Biochemist: The site on flagellar protein FlgN, from Eubacteriales, mixes greasy side chains with charged ones. How does a nanobody bury the former without stranding the latter?

Target: MDEQALKVAMSAEQKMYTALSEVMELTGELADAFQRQDQVSVQMFLGMRQEPIDRLESCKAMLERQCLQLPPEQRQILRGILQGQTPPPQAQALGELVQKNKRLLDRILEVDRRLNLRIGGENSFYRQQPGKP

Starting nanobody: QVQLVESGGGLVQAGGSLRLSCAASGSISRIEDMGWYRQAPGKERELVAAINLRRDETYYADSVKGRFTISRDNAKNTVYLQMNSLKPEDTAVYYCAAKLELQFPFYWGQGTQVTVSS

This is the structural model for those sequences.
């Protein structure tokens, strides 16, 4: 694995961790504002939350561009690591950070799904899955 | 933005099979869930099958369980609904839907007609 490619990927995943941490905080603030029925704050936190979401998406786009610049074998290895597959030994640190970010996103999405049901009402995707607890 | 295009609908005899496809384009890396809804004339739109793309977990409405299978192609941005043992009551417009991570509204396809004749 190209060492420079690993450094760039590590930097992007670290930036994603920072963005995810901001999303987690703002999602918590959004949930609190909704619970107290403060619609002005709900709209404010929805707006504020978009900026770190855009940064997260930017990082993902940059990682895909980096993959496309690699020879096919290295490209497939890096894509595998970024998708959460077992990394080769020289990419262990990258794999750990990828898994850390995946777990953080899962926690954010648990809260976000509950908010989606409450804010989205009858148009919520999850409202129409009645066999699920 | 995500765009969803359905295909594979049509007219089929009862007991027959169809496979629906839903091709996604745009910001597809953010898609959290994809699914199929259907709406028959005079009825409410109902969820038929869904797949969570992060966990590969599937859901099926009781009315289609055992007959329909939702799947995806990891190399393509496409989700499929294999519909076997079709019944006249499966006649409906079938809509693909996608929910993005951290986004509340769904994206919807234009729908594809499935008609099952007796």

Structural biologist: Every structure and outcome here is predicted, with no binding measurements behind it. Numbering runs sequentially along each chain, and all changes are in the nanobody. Each mutant is built on and compared with the baseline, the best design so far.

Biochemist: Is binding preserved with E32Y in CDR1, R54Y and R55G in CDR2, and K99R in CDR3?

Structural biologist: No, predicted binding is reduced. Neither the start nor this mutant docks convincingly, so contacts can't explain why. We keep the start.

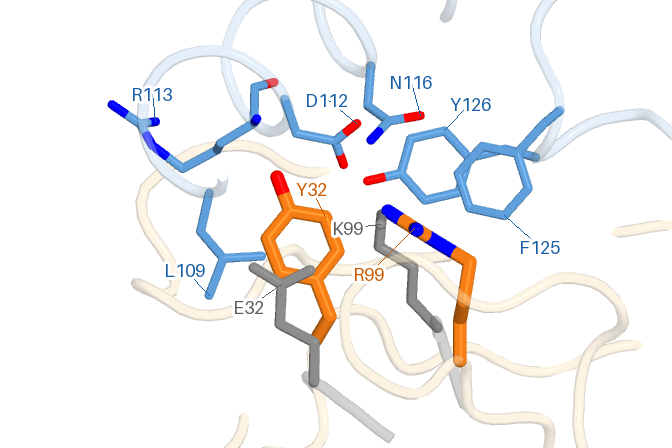
K99R and E32Y near target Leu109, Asp112 and Phe125, with old side chains gray, new ones orange and target residues blue. Throughout, dashed lines are the polar contacts of just the one model drawn; the text follows the consensus of the predictions, so the two can differ.

Biochemist: Is Y59F in CDR2, with K99R, beneficial, detrimental or neutral?

Structural biologist: Beneficial, as modelled, and both changes stay. A defined pose emerges, with Phe59 against target Tyr126. Arg99 forms a salt bridge with target Asp112 and rests on Asn116 and Phe125. Its broad, flat guanidinium may suit both a carboxylate and a ring, but I can't divide the credit.

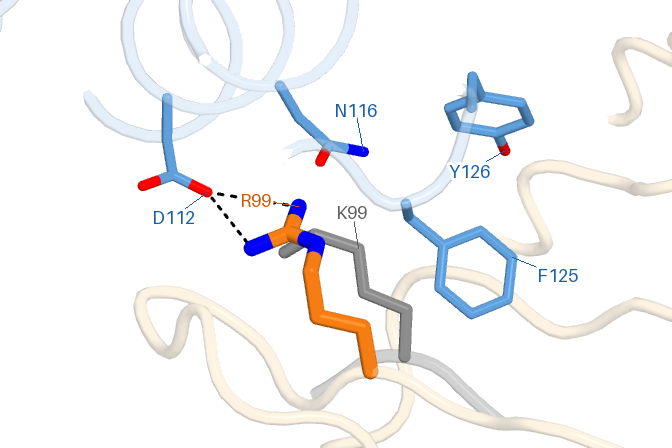
K99R with target Asp112, Asn116, Phe125 and Tyr126.

Biochemist: Do R30L in CDR1 and L100Q, E101P and L102F in CDR3 mature affinity?

Structural biologist: Yes, predicted affinity rises greatly, and all four carry forward. The pose shifts. Binder position 30 trades a salt bridge with target Glu57 for packing on Val23 and Ile53. Position 102 leaves those two residues, and its new ring settles among target Thr27, Leu30, Ala31, Phe34, Asp112 and Leu115. Pro101 takes over its backbone hydrogen bond to target Arg49, while Gln100 makes only glancing contact.

CDR1 also gains hydrogen bonds to target Gln50, Asp54 and Glu57, though binder Gln103 loses its bond to Gln50. Better burial of nonpolar surface plausibly drives the gain, but no change is isolated.

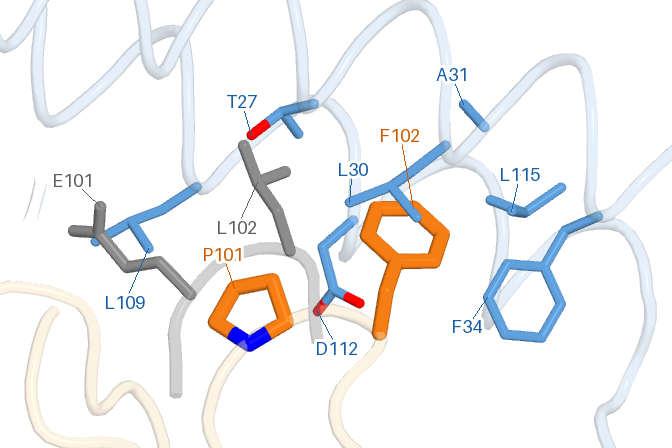
L102F and E101P with target Thr27, Leu30, Phe34 and Leu115, the old binder overlaid on the new pose.

Biochemist: After L30M, R99I, Q100W and F106H, does it attach better?

Structural biologist: No, it's predicted to attach far less well, with no reliable pose. Isoleucine can't keep the salt bridge to target Asp112, and histidine is more polar than the CDR3 phenylalanine lying on target Phe125. Either could matter, as could the flexible Met30 or bulky Trp100.

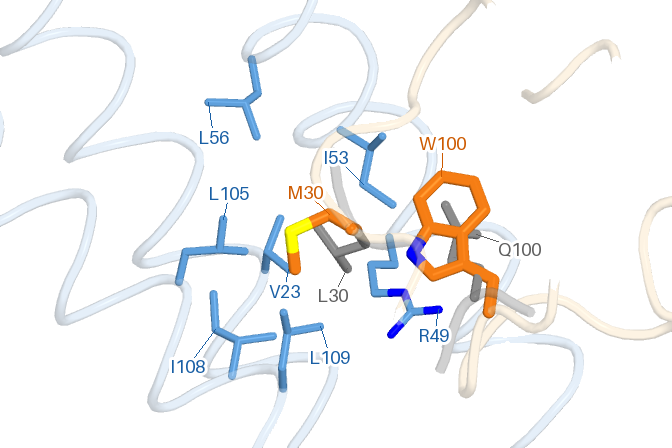
L30M and Q100W overlaid on the baseline pose, near target Val23, Arg49 and Ile53.

Biochemist: Gain, loss or no change from L30R, R99K, F102L and F106N?

Structural biologist: A large predicted loss, and the docking becomes uncertain. Three changes restore starting residues, and the fourth removes a ring from beside target Phe125. Returning a charge to the Val23 and Ile53 patch while shrinking binder Phe102 probably undoes much of the packing.

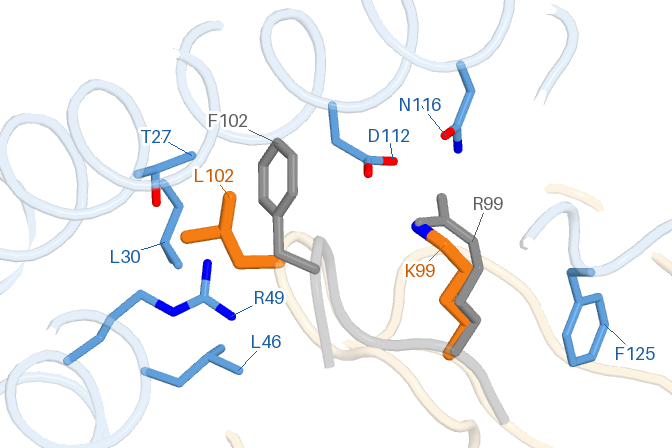
F102L and R99K overlaid on the baseline pose, near target Thr27, Leu30, Asp112 and Phe125.

Biochemist: Does binding survive I28S and S29N in CDR1?

Structural biologist: Predicted binding is much reduced. Both old residues hydrogen-bond to target Glu57 through their backbones, and Ser29 also bonds to Lys60 and touches Leu56. The pose shifts, neither replacement keeps steady contact, and binder Ser27 loses its bonds too.

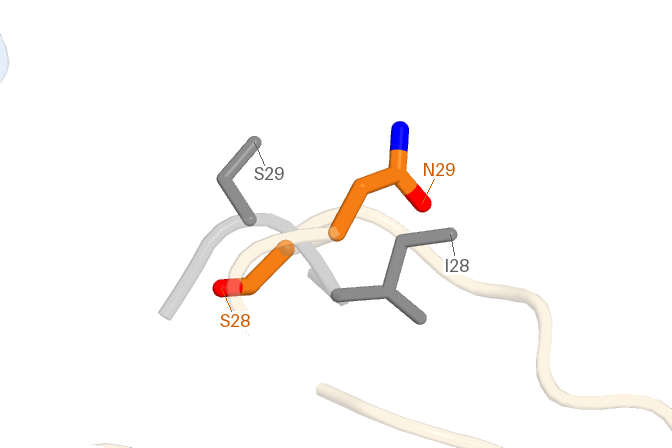
S29N and I28S, with the old binder overlaid on the new pose.

Biochemist: How would you label R54Y alone?

Structural biologist: Beneficial in the prediction, so it joins the baseline. Arg54 has a salt bridge with target Asp106 and touches Leu109. Tyrosine gives up the bridge but covers both Leu105 and Leu109, suggesting that covering these leucines is worth more. Binder Asn52 and Phe102 also gain backbone bonds to target Tyr126 and Asp112, respectively. R54Y was in the first mutant too, so a losing combination can contain a change that helps in another setting.

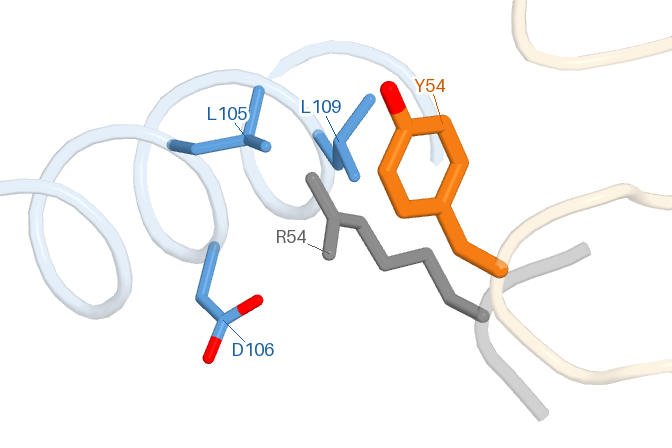
R54Y with target Leu105, Asp106 and Leu109.

Biochemist: Are N52I and L53D in CDR2 affinity-maturing?

Structural biologist: No, they sharply erode predicted affinity, leaving no dependable pose. Asn52 supplies that backbone bond to target Tyr126, whereas Leu53 has no stable contact. This pair alone can't tell us which matters.

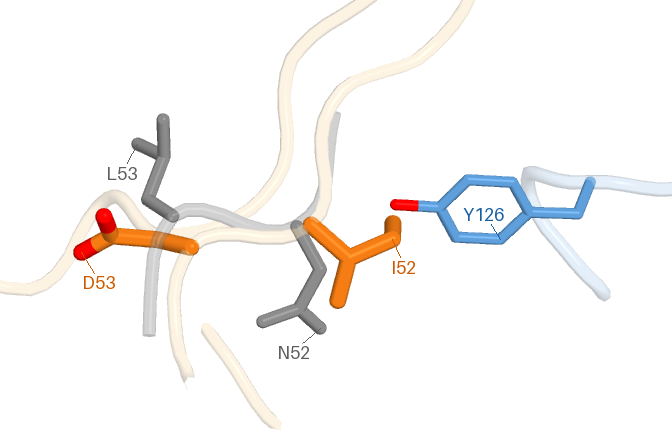
N52I and L53D overlaid on the baseline pose, near target Tyr126.

Biochemist: Does it attach better with S27Y, E32R, Y54A and F106D?

Structural biologist: No, far less well in the model, which can't place it confidently. Arg32 might relieve the repulsion between binder Glu32 and target Asp112. But the mutant also replaces the small serine bonding to target Gln50 and Asp54, and strips rings from beside Leu105, Leu109 and Phe125.

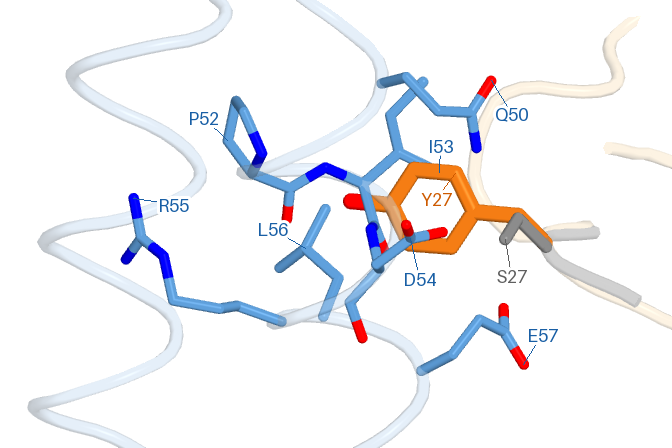
S27Y overlaid on the baseline pose, near target Gln50, Ile53 and Asp54.

Biochemist: Gain or loss from N52I by itself?

Structural biologist: A large predicted loss, with no clear pose. Isoleucine still has a backbone to offer target Tyr126, so I infer that its branched, nonpolar side chain disturbs the loop's shape or fit.

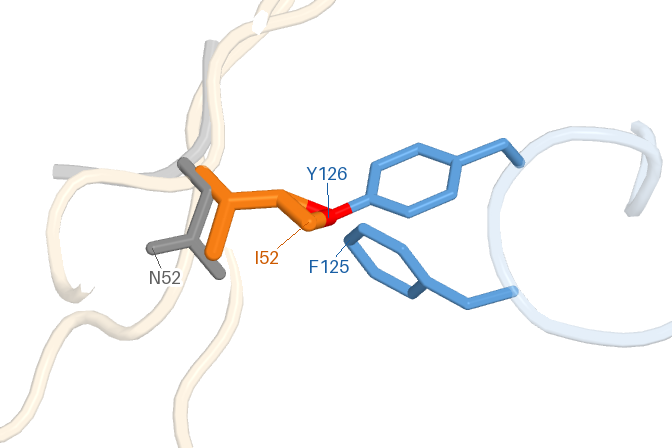
N52I with target Phe125 and Tyr126.

Biochemist: Is binding preserved with I28S and S29N now that Tyr54 is present?

Structural biologist: No, the prediction is again far weaker, this time without a settled pose. Tyr54 apparently can't compensate for disturbing the bonds to target Glu57 and Lys60.

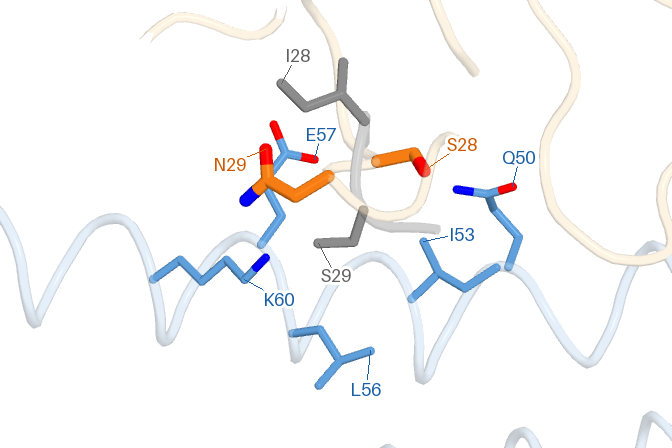
S29N and I28S with target Leu56, Glu57 and Lys60.

Biochemist: Which label fits N52Q, F59I, P101K and F104Q?

Structural biologist: Strongly detrimental, by prediction, and the pose is unresolved. Binder Asn52 and Phe59 both meet target Tyr126, while Pro101 and Phe104 make backbone bonds to Arg49 and Gln43. Lysine may loosen CDR3 and repel Arg49, but any of the four could contribute.

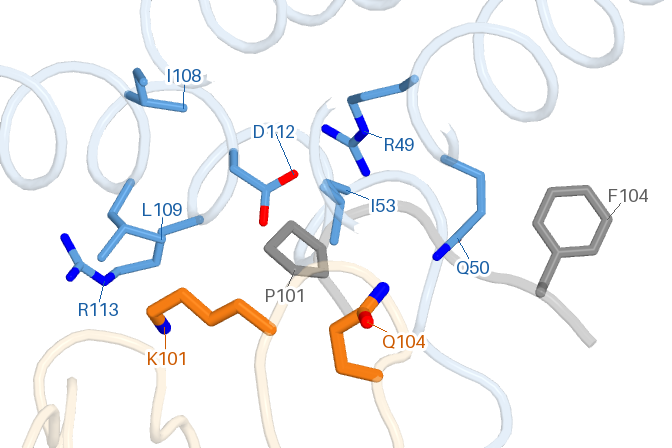
P101K and F104Q with target Arg49, Gln50 and Asp112.

Biochemist: Would S27K, I51V, N52Q and P105I mature affinity?

Structural biologist: No, computed affinity falls steeply and no convincing pose remains. Lysine could pair with target Asp54, but may be too long to replace serine's bonds. Binder Ile51 and Asn52 both hold target Tyr126 by backbone bonds, and Pro105, without lasting contact, may shape CDR3. The cause stays ambiguous.

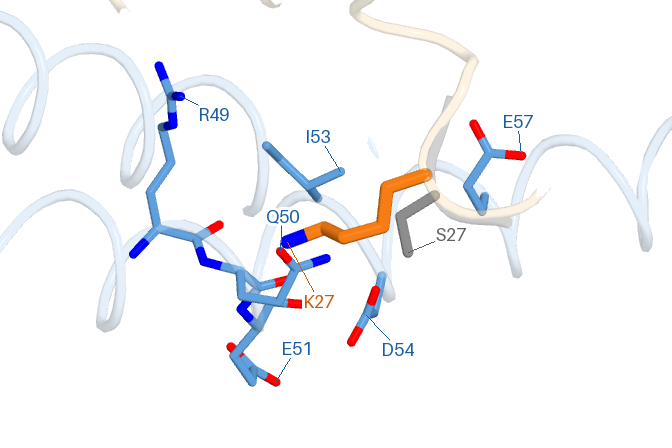
S27K overlaid on the baseline pose, near target Gln50, Asp54 and Glu57.

Biochemist: Is attachment better after M34L, P101Q, F102M and F104T?

Structural biologist: No, it's predicted to be much poorer, in a shifted pose. Met102 leaves the pocket around target Leu30 and Phe34 for Ile53 and Ile108, and takes the Arg49 bond from position 101. Thr104 lacks the bond to target Gln43, and binder Ser27 loses its bonds. Position 34 only grazes target Phe125 either way. The ring and proline may together hold CDR3 in place.

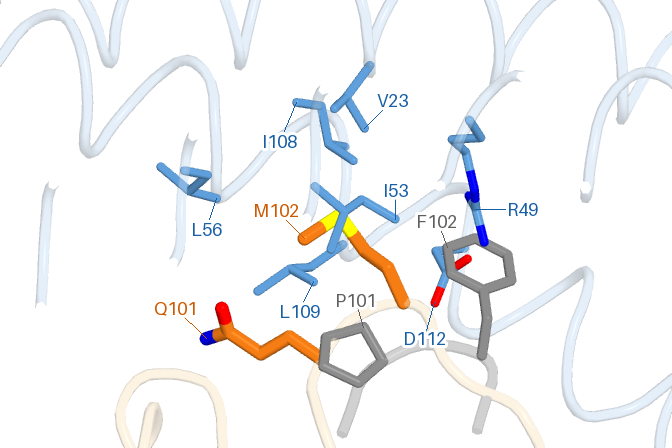
F102M and P101Q with target Arg49, Ile53 and Ile108, the old binder overlaid on the new pose.

Biochemist: Gain, loss or no change from E32D, R55D, Q100M and Y107R?

Structural biologist: A large predicted loss, with uncertain docking. Asp32 keeps the negative charge near target Asp112 and offers less side chain to Leu109. The other old residues touch the target little or not at all, so contacts explain little.

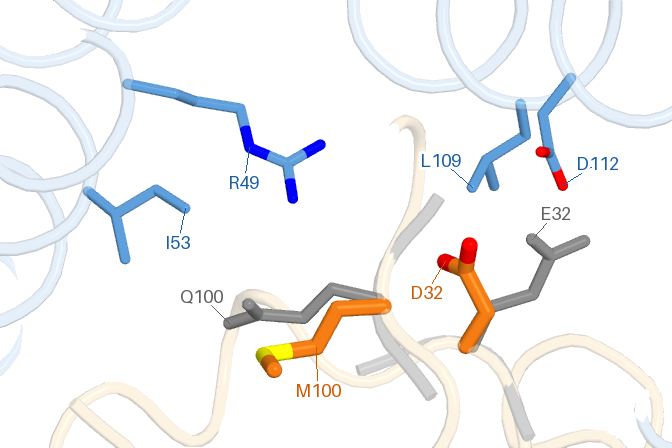
E32D and Q100M overlaid on the baseline pose, near target Arg49, Leu109 and Asp112.

Biochemist: Does I28S alone preserve binding?

Structural biologist: No, predicted binding drops sharply and the pose is lost, even with Ser29 intact. Ile28 bonds to target Glu57 through its backbone, so its side chain may be bracing CDR1.

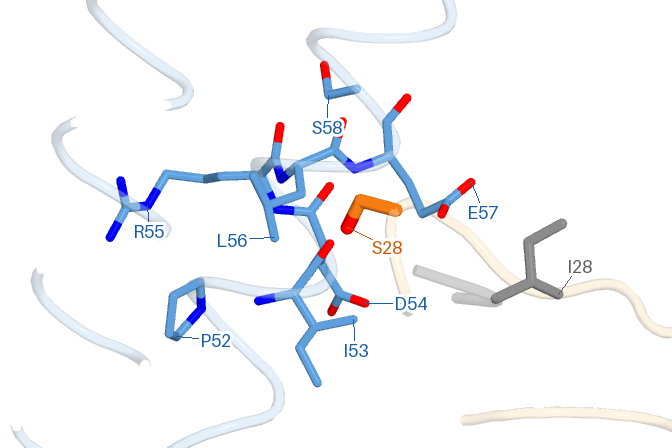
I28S overlaid on the baseline pose, near target Ile53, Asp54 and Glu57.

Biochemist: And your label for L53D alone?

Structural biologist: Strongly detrimental in the model, with no trustworthy pose. Leu53 has no persistent target contact, so the interface doesn't explain it. A charge here might unsettle CDR2.

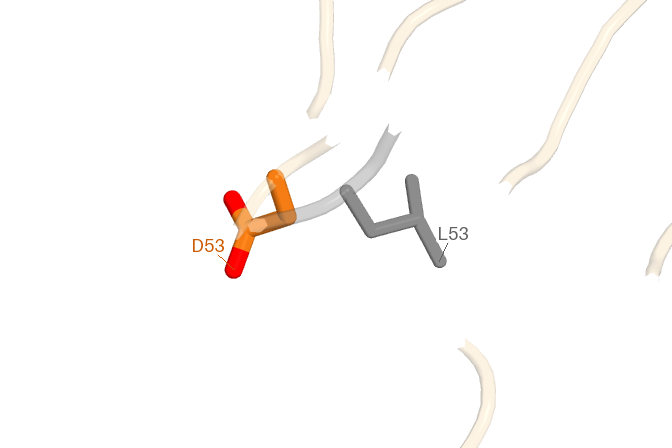
L53D on the binder.

Biochemist: Do I31P and R55D mature affinity?

Structural biologist: No, predicted affinity erodes badly and the docking is again unclear. Ile31 has no steady contact, and Arg55 merely brushes target Arg113. Proline could distort CDR1, but contacts don't settle it.

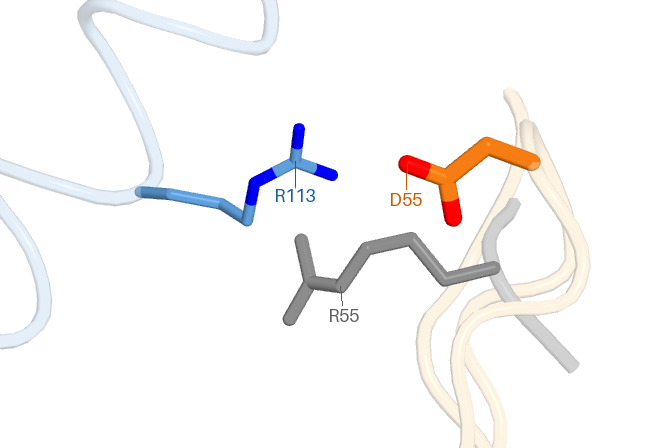
R55D with target Arg113.

Biochemist: Which design is best overall?

Structural biologist: The one carrying R30L, R54Y, Y59F, K99R, L100Q, E101P and L102F. It's predicted to bind far better than the start, with moderate confidence in the interface.

Final nanobody: QVQLVESGGGLVQAGGSLRLSCAASGSISLIEDMGWYRQAPGKERELVAAINLYRDETFYADSVKGRFTISRDNAKNTVYLQMNSLKPEDTAVYYCAARQPFQFPFYWGQGTQVTVSS

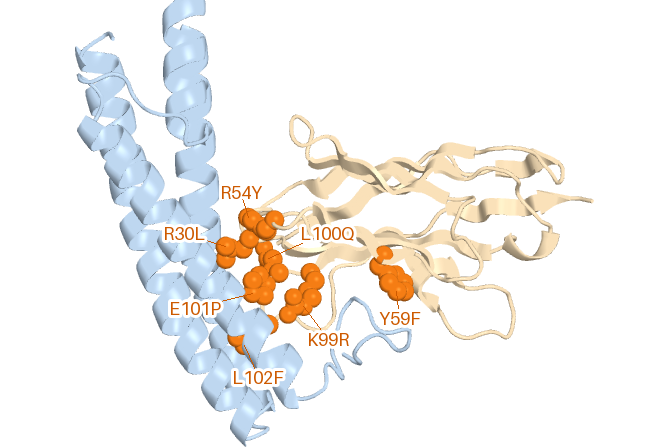
The whole final complex, target pale blue and binder pale orange, with changed side chains as orange spheres.

Biochemist: So what does this target want?

Structural biologist: The predictions favor nonpolar cover for its helices: binder Phe102 in the pocket around target Leu30 and Phe34, binder Leu30 on Val23 and Ile53, and Tyr54 on Leu105 and Leu109. Only Tyr54's benefit is isolated. Target Phe125 and Tyr126 are cradled by binder Asp33, Ala50, Phe59 and Phe106, plus framework Tyr37 and Leu47.

They also favor polar partners: Arg99 for target Asp112, small serines at binder positions 27 and 29 for target Gln50, Asp54, Glu57 and Lys60, and Pro101's backbone for Arg49. Keep binder Ile28, Asn52 and Leu53, since serine, isoleucine and aspartate there, respectively, are each predicted to cost heavily. Avoid stripping the interface rings, and don't assume a side chain is expendable because it makes no contact.